Side-chain edits to a minibinder against a sensor of ECF-type sigma factor

The target is a sensor of ECF-type sigma factor from Flavobacteriaceae, and the sequence used here may be one domain of the protein. The site is a helical surface where lysines and arginines lie among tyrosines and other hydrophobic side chains.

The target sequence is: MKKIILILVLFMSFSISAQHKNRERIKSLKVSFITDKLDLTEQEAQQFWPVYNAYEKQYYAIRYIESKEIRKEIRESIDTLNDKKANTLLARLEKAEIDKHNAKMEFSKQLTKILSPKKIILLKIAEADFKRKMLEEYKKRKKEDHK

The starting binder, a helical minibinder of 94 residues, is: GEVDVEEIYKDLDKLRELLPPDAVEKIDDVDEDEVEEAVDEYLKENGKSVSDEKRELLLIVFKHAFVVEQDIDDDALFFSSFKKIDDIIEKILA

A model of the two together, with the target as the first chain:
Amino acid sequence: MKKIILILVLFMSFSISAQHKNRERIKSLKVSFITDKLDLTEQEAQQFWPVYNAYEKQYYAIRYIESKEIRKEIRESIDTLNDKKANTLLARLEKAEIDKHNAKMEFSKQLTKILSPKKIILLKIAEADFKRKMLEEYKKRKKEDHK
Amino acid sequence: GEVDVEEIYKDLDKLRELLPPDAVEKIDDVDEDEVEEAVDEYLKENGKSVSDEKRELLLIVFKHAFVVEQDIDDDALFFSSFKKIDDIIEKILA
């Protein structure tokens, strides 16, 4: 806990100009924070992290990239859109929702093989706590810089 | 200071283009009372008093902040979106 808080403070001290390095640092902090909050054993961590990372990649691809491609096509074709094309675009939107749901269900199923139900609930709390703590440290750092 | 309202809306449009569509749909569903309380607390903590026009803009911006905080799972997108929101707030308060 105290070591993770110190790491978060050091991270927020670095400029945002190096986004690639910041993404790797954010991920390292998150791994440490969640591992500590869930009290993951070495065996649990070795099984958990590959599953978690694969899910995050899959969910990100569905939610952000696929949806943006659909939204882009709607914008570019709206003035010439016929009903057949519109139904195809609506089906693609629906498929994205189904794929997100299925990814979540499969991830849940995999987690039950690795973690106790209590630790699965703790994961949901820890994810929110991590973002909140990092945001609080950013806001605190910004106030100090404006003194 | 006067605020460039068109610039603020343009910045919000750019932010929404980066967010997942299902998160964007939730912006108008954010609890108005919670947003008003957050804006009031923010202004109090920063020692600021603003015109009615600037307050309305802050309410809109804070709805976006609520959605980013609650619904954005990608850490990098979360922080870049939060920074964009913070920059917009600074423009409003300038």

All structures and binding effects described here are model predictions, not experimental results. Each step makes a pair of edits to the template, meaning the best design so far, so each outcome belongs to the pair. The first template is the starting binder, which cannot be placed on the target with confidence.

The first step changes L to F at position 18, in helix 1, and E to Y at position 45, in helix 3. Set against the template, this variant is predicted to be a weaker binder. Both edits add aromatic rings, but neither design settles on the target, so there are no reliable contacts to explain the loss. The template stays.

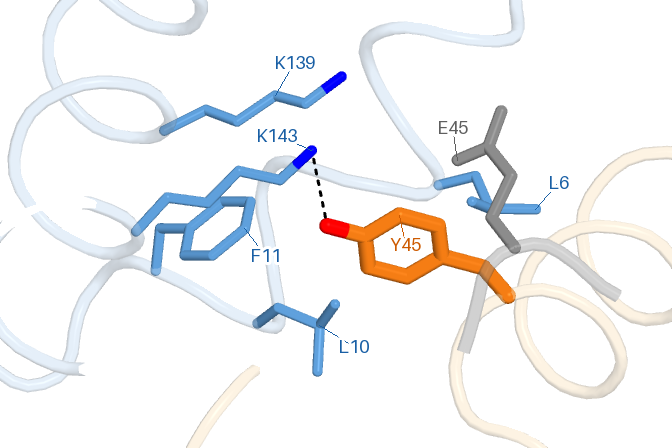
E to Y at binder position 45, with the old side chain in gray, the new one in orange, and target L6, L10, F11, K139 and K143 in blue. Dashes in these pictures mark polar contacts in a single prediction; only those that persist from model to model count as bonds in the text.

Next come E to Y at position 69, in helix 4, and D to F at position 86, in helix 5. Incorporating them is expected to reduce affinity. Trading two acids for rings makes the binder less negative, which may suit a basic target poorly, but the pose remains undefined and that is only a guess. Neither edit is kept.

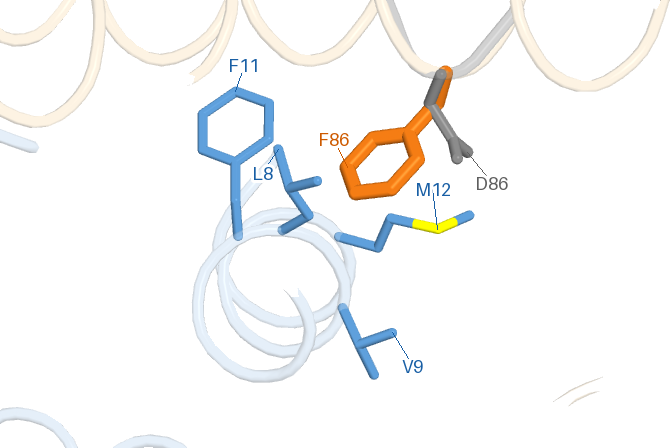
D to F at binder position 86, with the old binder laid onto the new pose, and target L8, V9, F11 and M12.

In helix 2, the next step changes P to Q at position 21 and D to Q at position 22. Predicted affinity is lower than the template's. A rigid proline and a negative charge give way to flexible, neutral amides. With no dependable placement before or after, I cannot tie the result to a contact, and the template is unchanged.

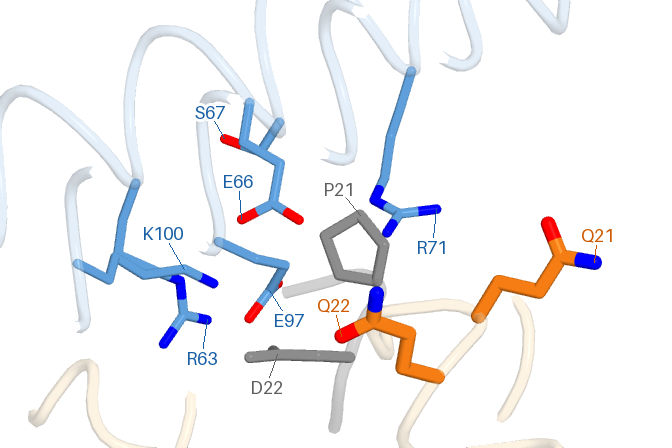
P to Q at binder position 21 and D to Q at 22, with target R63, E66, S67, R71, E97 and K100.

The following step pairs L to M at position 18, in helix 1, with A to Y at position 76, in helix 5. The pair is modelled as highly favorable for binding, and the binder now takes a definite pose. Its Y76 lies against target Q19, N22, R23 and I26, while the backbone of its M18 hydrogen-bonds to target K68. Tyrosine suits such a mixed patch, since the ring can cover an isoleucine and the stem of an arginine while the hydroxyl tolerates polar neighbors. Alanine has no such reach. That makes the tyrosine a tempting explanation, though its share cannot be separated from the methionine's. Both edits enter the template.

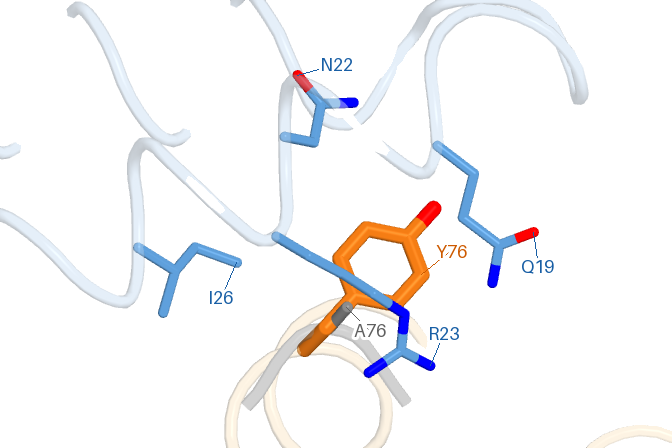
A to Y at binder position 76, with target Q19, N22, R23 and I26.

Then come D to N at position 71, in helix 4, and K to R at position 83, in helix 5. With these on the binder, computed affinity falls sharply. In the template, D71 holds target R63 through a salt bridge and a backbone hydrogen bond, whereas K83 only grazes target Y138. The variant has no reliable pose. Asparagine keeps the shape of aspartate without its charge, so I suspect the missing bridge. Both edits are dropped.

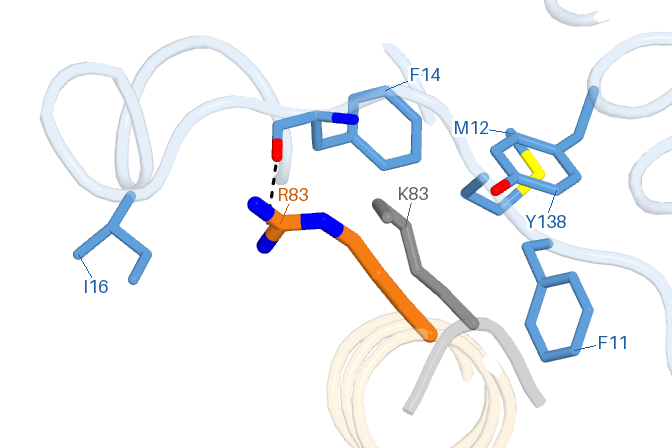
K to R at binder position 83, with target F11, M12, F14, I16 and Y138.

The next variant has D to N at position 74, in the loop before helix 5, and D to T at position 75, within that helix. It is predicted to be a much weaker binder than the template. Binder D74 forms a salt bridge with target R23, rests against target Y60 and Y64, and makes a backbone hydrogen bond to the latter. Asparagine retains only the Y60 contact. Binder D75 pairs with target K30 and K131 and touches F130, though it also sits near the like charge of target E56. Threonine meets target I26 and F130 and hydrogen-bonds to K30. Elsewhere, binder D86 gains target Y138 and binder Y76 loses target Q19. The salt bridges seem to be worth more than relief from the nearby acid, and the template stands.

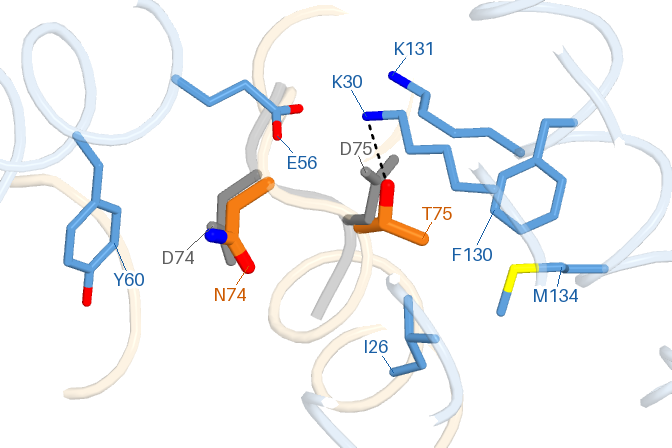
D to N at binder position 74 and D to T at 75, with target I26, K30, E56, Y60, F130 and K131.

Within helix 5, the next step changes L to I at position 77 and K to G at position 83. Incorporating these is expected to boost affinity. Residue 77 leans on target Y64 in either form, and residue 83 stays at the fringe of target Y138, so the contacts do not explain the gain. Isoleucine may fit the ring better, or removing a lysine may ease repulsion from a basic surface. Both edits are carried forward.

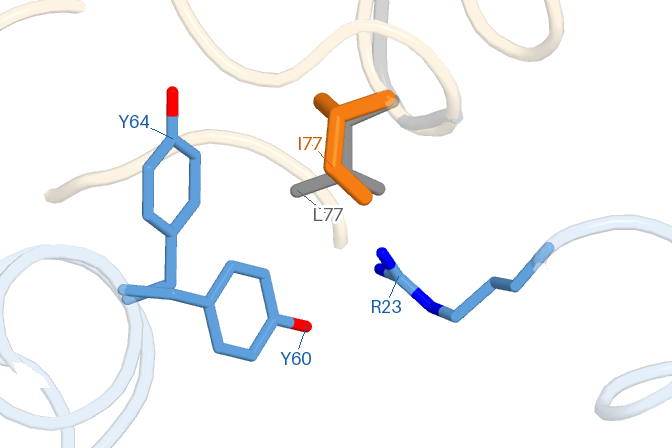
L to I at binder position 77, with target R23, Y60 and Y64.

Back in the loop, the edits are I to V at position 72 and D to E at position 73. Modelled affinity is far lower than the template's. Binder I72 only brushes target R63, Y64 and K131, but binder D73 is closely engaged: it lies against target Y59, forms a salt bridge with R63, and hydrogen-bonds to Y64 and, through the backbone, to K131. The variant cannot be placed confidently. Glutamate carries the same charge one methylene farther out, which may be too far for this network, although the valine could also disturb the loop. Neither is kept.

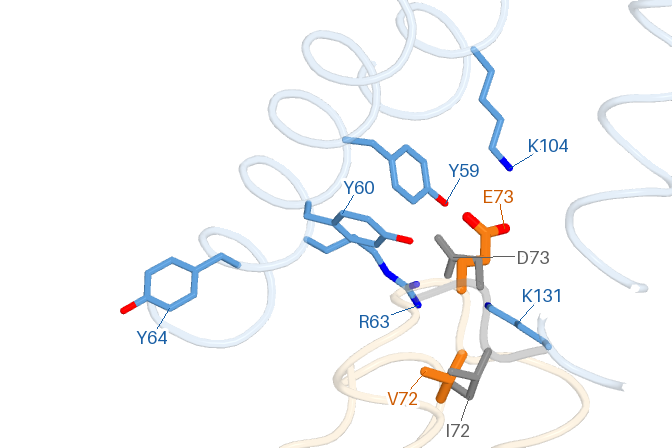
I to V at binder position 72 and D to E at 73, with target Y59, Y60, R63, Y64 and K131.

Another step combines D to N at position 74 with F to I at position 79, in helix 5. The combination is predicted to be unfavorable for binding. Binder N74 stays against target Y60 and Y64 but loses the R23 salt bridge and the backbone bond to Y64. Binder I79 keeps the phenylalanine's partners, target I26 and M134, and adds Y138. The pose shifts, and target K131 exchanges its bonds to binder D73 and D75 for backbone bonds to binder E69 and I72, while binder Y76 leaves target N22. The new contacts apparently fail to repay the lost ones, so the template stays.

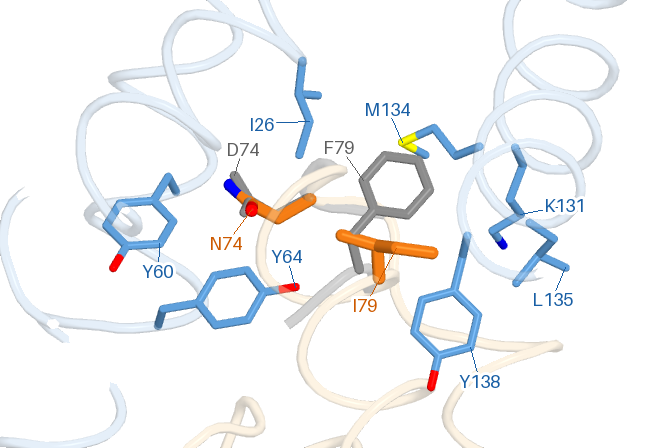
D to N at binder position 74 and F to I at 79, with target I26, Y60, Y64, K131, M134 and Y138.

Next are D to Y at position 74 and I to D at position 77. With these on the binder, computed affinity drops steeply, and the pose becomes uncertain. Both template residues touch target Y64. A bulky ring now replaces the acid that paired with target R23, and a charge replaces a hydrophobic contact. Moving the aspartate three residues along seems to be no substitute for having it at 74. The pair is discarded.

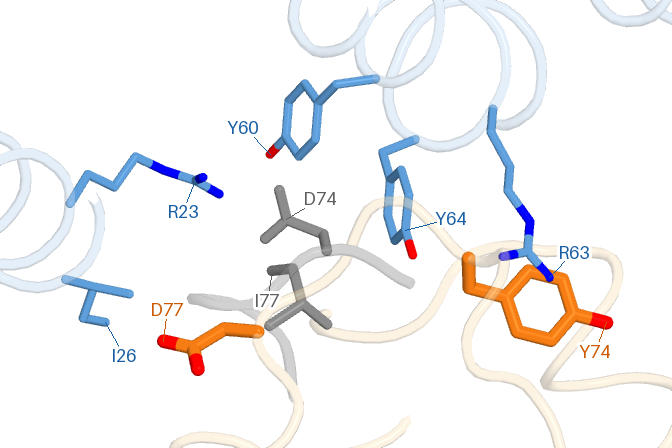
D to Y at binder position 74 and I to D at 77, laid onto the earlier design's pose, with target R23, I26, Y60, R63 and Y64.

The following variant carries D to T at position 75 and F to L at position 78, both in helix 5. Compared with the template, it is modelled as a weaker binder. Leucine still contacts target K131 and L135, as phenylalanine does. Threonine sits against target I26, F130 and M134 but gives up the salt bridges to K30 and K131. Binder D73 also loses its contact with target Y59 and its hydrogen bonds to Y64 and K131, while binder E69 picks up target K131, L135 and K139. I read this as a loosened loop with only partial compensation from helix 4. The template is retained.

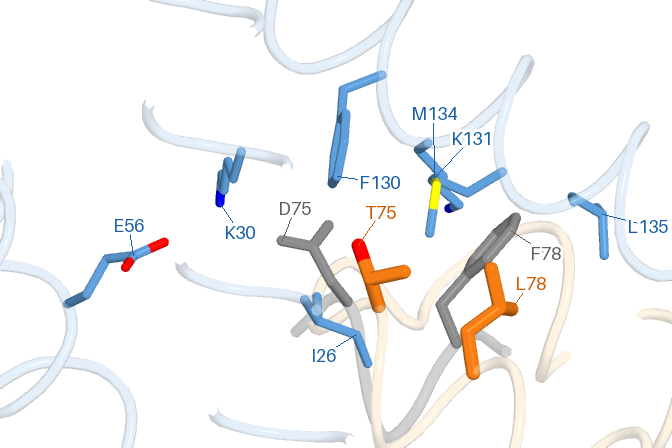
D to T at binder position 75 and F to L at 78, with target I26, K30, F130, K131, M134 and L135.

Now take D to Q at position 22 and Y to L at position 76. Incorporating them is expected to reduce affinity greatly, and no clear pose survives. In the template, D22 forms a salt bridge with target R63, which glutamine cannot make. Leucine is shorter than tyrosine and wholly nonpolar, so it probably covers the target patch from Q19 to I26 less well. Either loss could be responsible, and neither edit is kept.

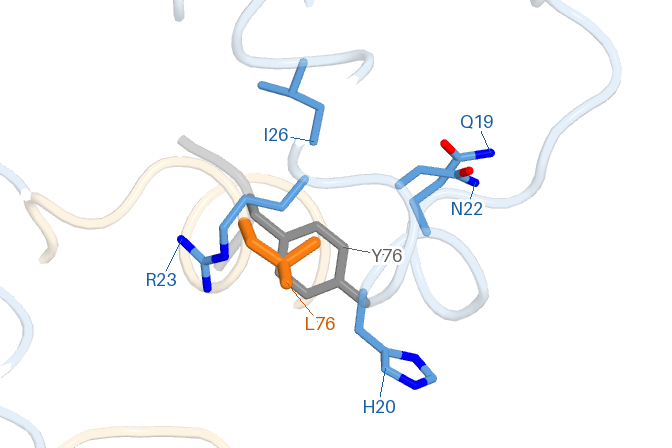
Y to L at binder position 76, with target Q19, H20, N22, R23 and I26.

The next step makes the same edit twice, D to N at position 71 and D to N at position 74. Predicted affinity is far below the template's, and the binder has no settled placement. These aspartates pair with target R63 and R23 respectively. Because the amides are nearly the same size as the acids, the result points to charge as important at one or both positions. The template keeps its aspartates.

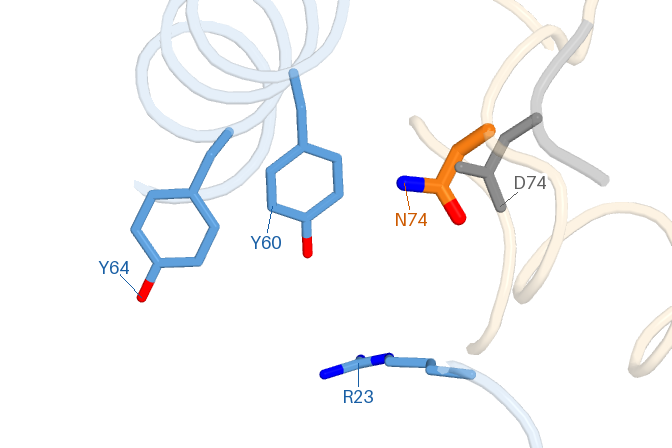
D to N at binder position 74, with target R23, Y60 and Y64.

Then come E to D at position 25, in helix 2, and F to L at position 79. Together they are computed to be favorable for binding. The shorter acid preserves the salt bridge to target R71. Leucine stays on target M134 and exchanges I26 for F11, and binder I72 gains a backbone hydrogen bond to target K131. Position 79 appears not to need a ring, and leucine may let the neighboring loop seat better, though the aspartate could contribute too. Both edits join the template.

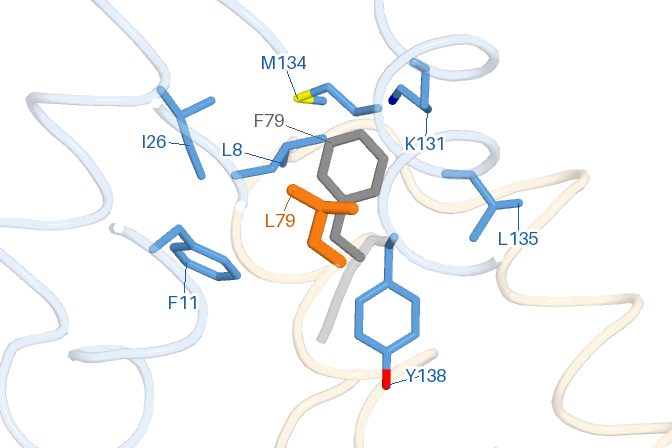
F to L at binder position 79, with target L8, F11, I26, M134, L135 and Y138.

The next pair is I to V at position 72 and D to N at position 75. With these on the binder, modelled affinity decreases greatly, and the pose is no longer trustworthy. Binder I72 bonds to target K131 through the backbone, which valine could in principle do as well. Binder D75 nestles among target I26, K30, F130 and M134 and forms a salt bridge with K30. Losing that charge is a plausible cause, but valine also appeared in an earlier steep loss and cannot be cleared. Both are dropped.

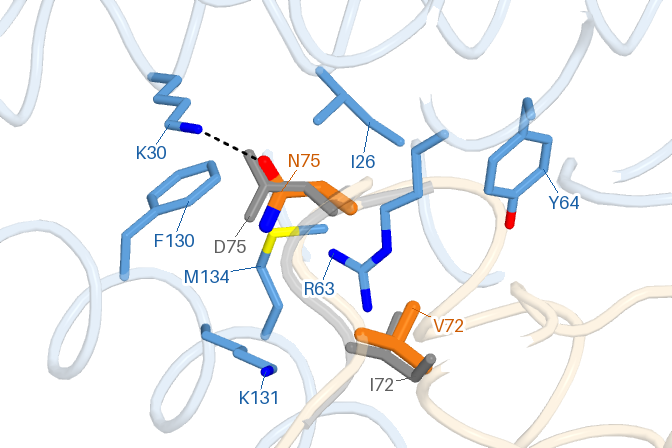
I to V at binder position 72 and D to N at 75, with target I26, K30, R63, Y64, F130, K131 and M134.

Another variant has P to D at position 21 and I to Q at position 77. Set against the template, it is predicted to bind much more weakly. The proline lies along target S67, K68 and R71. Aspartate still touches R71 and adds salt bridges to target K68 and R75, and glutamine still meets target Y64. The pose shifts, however, with binder L19 gaining a backbone bond to target K68 and binder D73 no longer packing against target Y64. Exposed salt bridges may not make up for a rigid proline and a nonpolar partner for the tyrosine. The template stays.

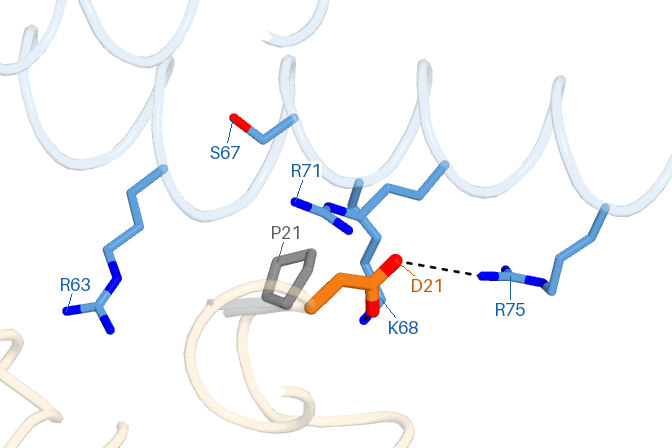
P to D at binder position 21, with target R63, S67, K68, R71 and R75.

The following step changes L to A at position 19, in the loop after helix 1, and D to R at position 22. Incorporating these is expected to cut affinity severely, and the pose is left undefined. Arginine puts a positive charge where the binder had an acid paired with target R63, so repulsion is likely. Binder L19 hardly reaches target K68, though it may support its own loop. Neither edit is carried forward.

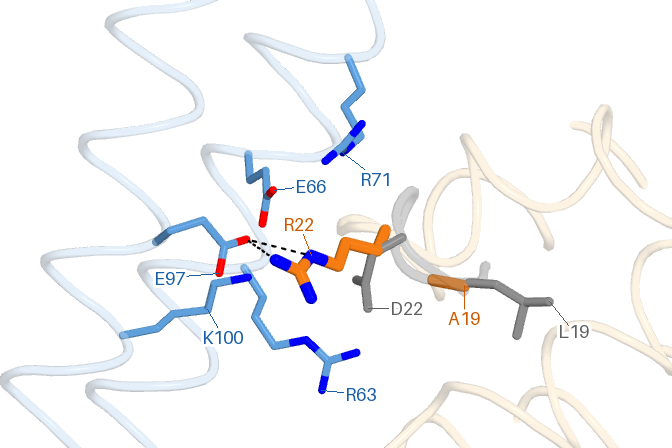
L to A at binder position 19 and D to R at 22, with target R63, E66, R71, E97 and K100.

In helix 5, the next edits are L to I at position 79 and S to W at position 80. Computed affinity is far lower than the template's, with no reliable pose. Binder L79 rests on target F11 and M134, while binder S80 has no consistent partner. Isoleucine branches closer to the backbone and may fit less well, and tryptophan may simply lack room, but the contacts cannot distinguish these ideas. The template is unchanged.

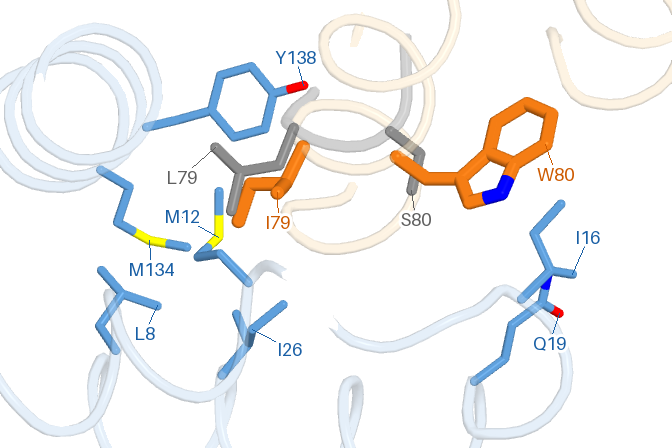
L to I at binder position 79 and S to W at 80, with target L8, M12, I16, Q19, I26, M134 and Y138.

The best design overall carries M18, D25, Y76, I77, L79 and G83. It has a confidently modelled interface and is predicted to bind far better than the start.

Its sequence is: GEVDVEEIYKDLDKLREMLPPDAVDKIDDVDEDEVEEAVDEYLKENGKSVSDEKRELLLIVFKHAFVVEQDIDDDYIFLSSFGKIDDIIEKILA

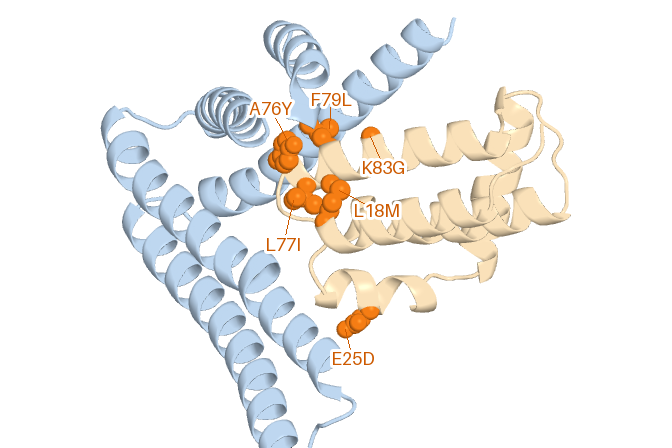
The whole final complex, with the target in pale blue, the binder in pale orange, and side chains that differ from the start as orange spheres.

The predictions favor a binder that meets this basic surface with short, precisely placed acids. Binder D71 and D73 pair with target R63, D74 with target R23, and D75 with target K30, while the loop backbone bonds to target Y64 and K131. Helix 2 adds D22 against target R63, D25 against target R71, and P21 along target S67, K68 and R71.

Beside these charges, they favor packing from helix 5: a tyrosine at 76 for the target patch from Q19 to I26, an aliphatic side chain at 77 for target Y64, a phenylalanine at 78 for target K131 and L135, and a leucine at 79 for target F11 and M134. Farther along, binder F82, D86 and E90 meet target L135, Y138 and K142 respectively. With the caution that every edit comes paired with another, the predictions argue against removing the charge at 22, 71, 74 or 75, reshaping the loop at 72 and 73, making 77 polar, or placing isoleucine at 79 and bulk at 80.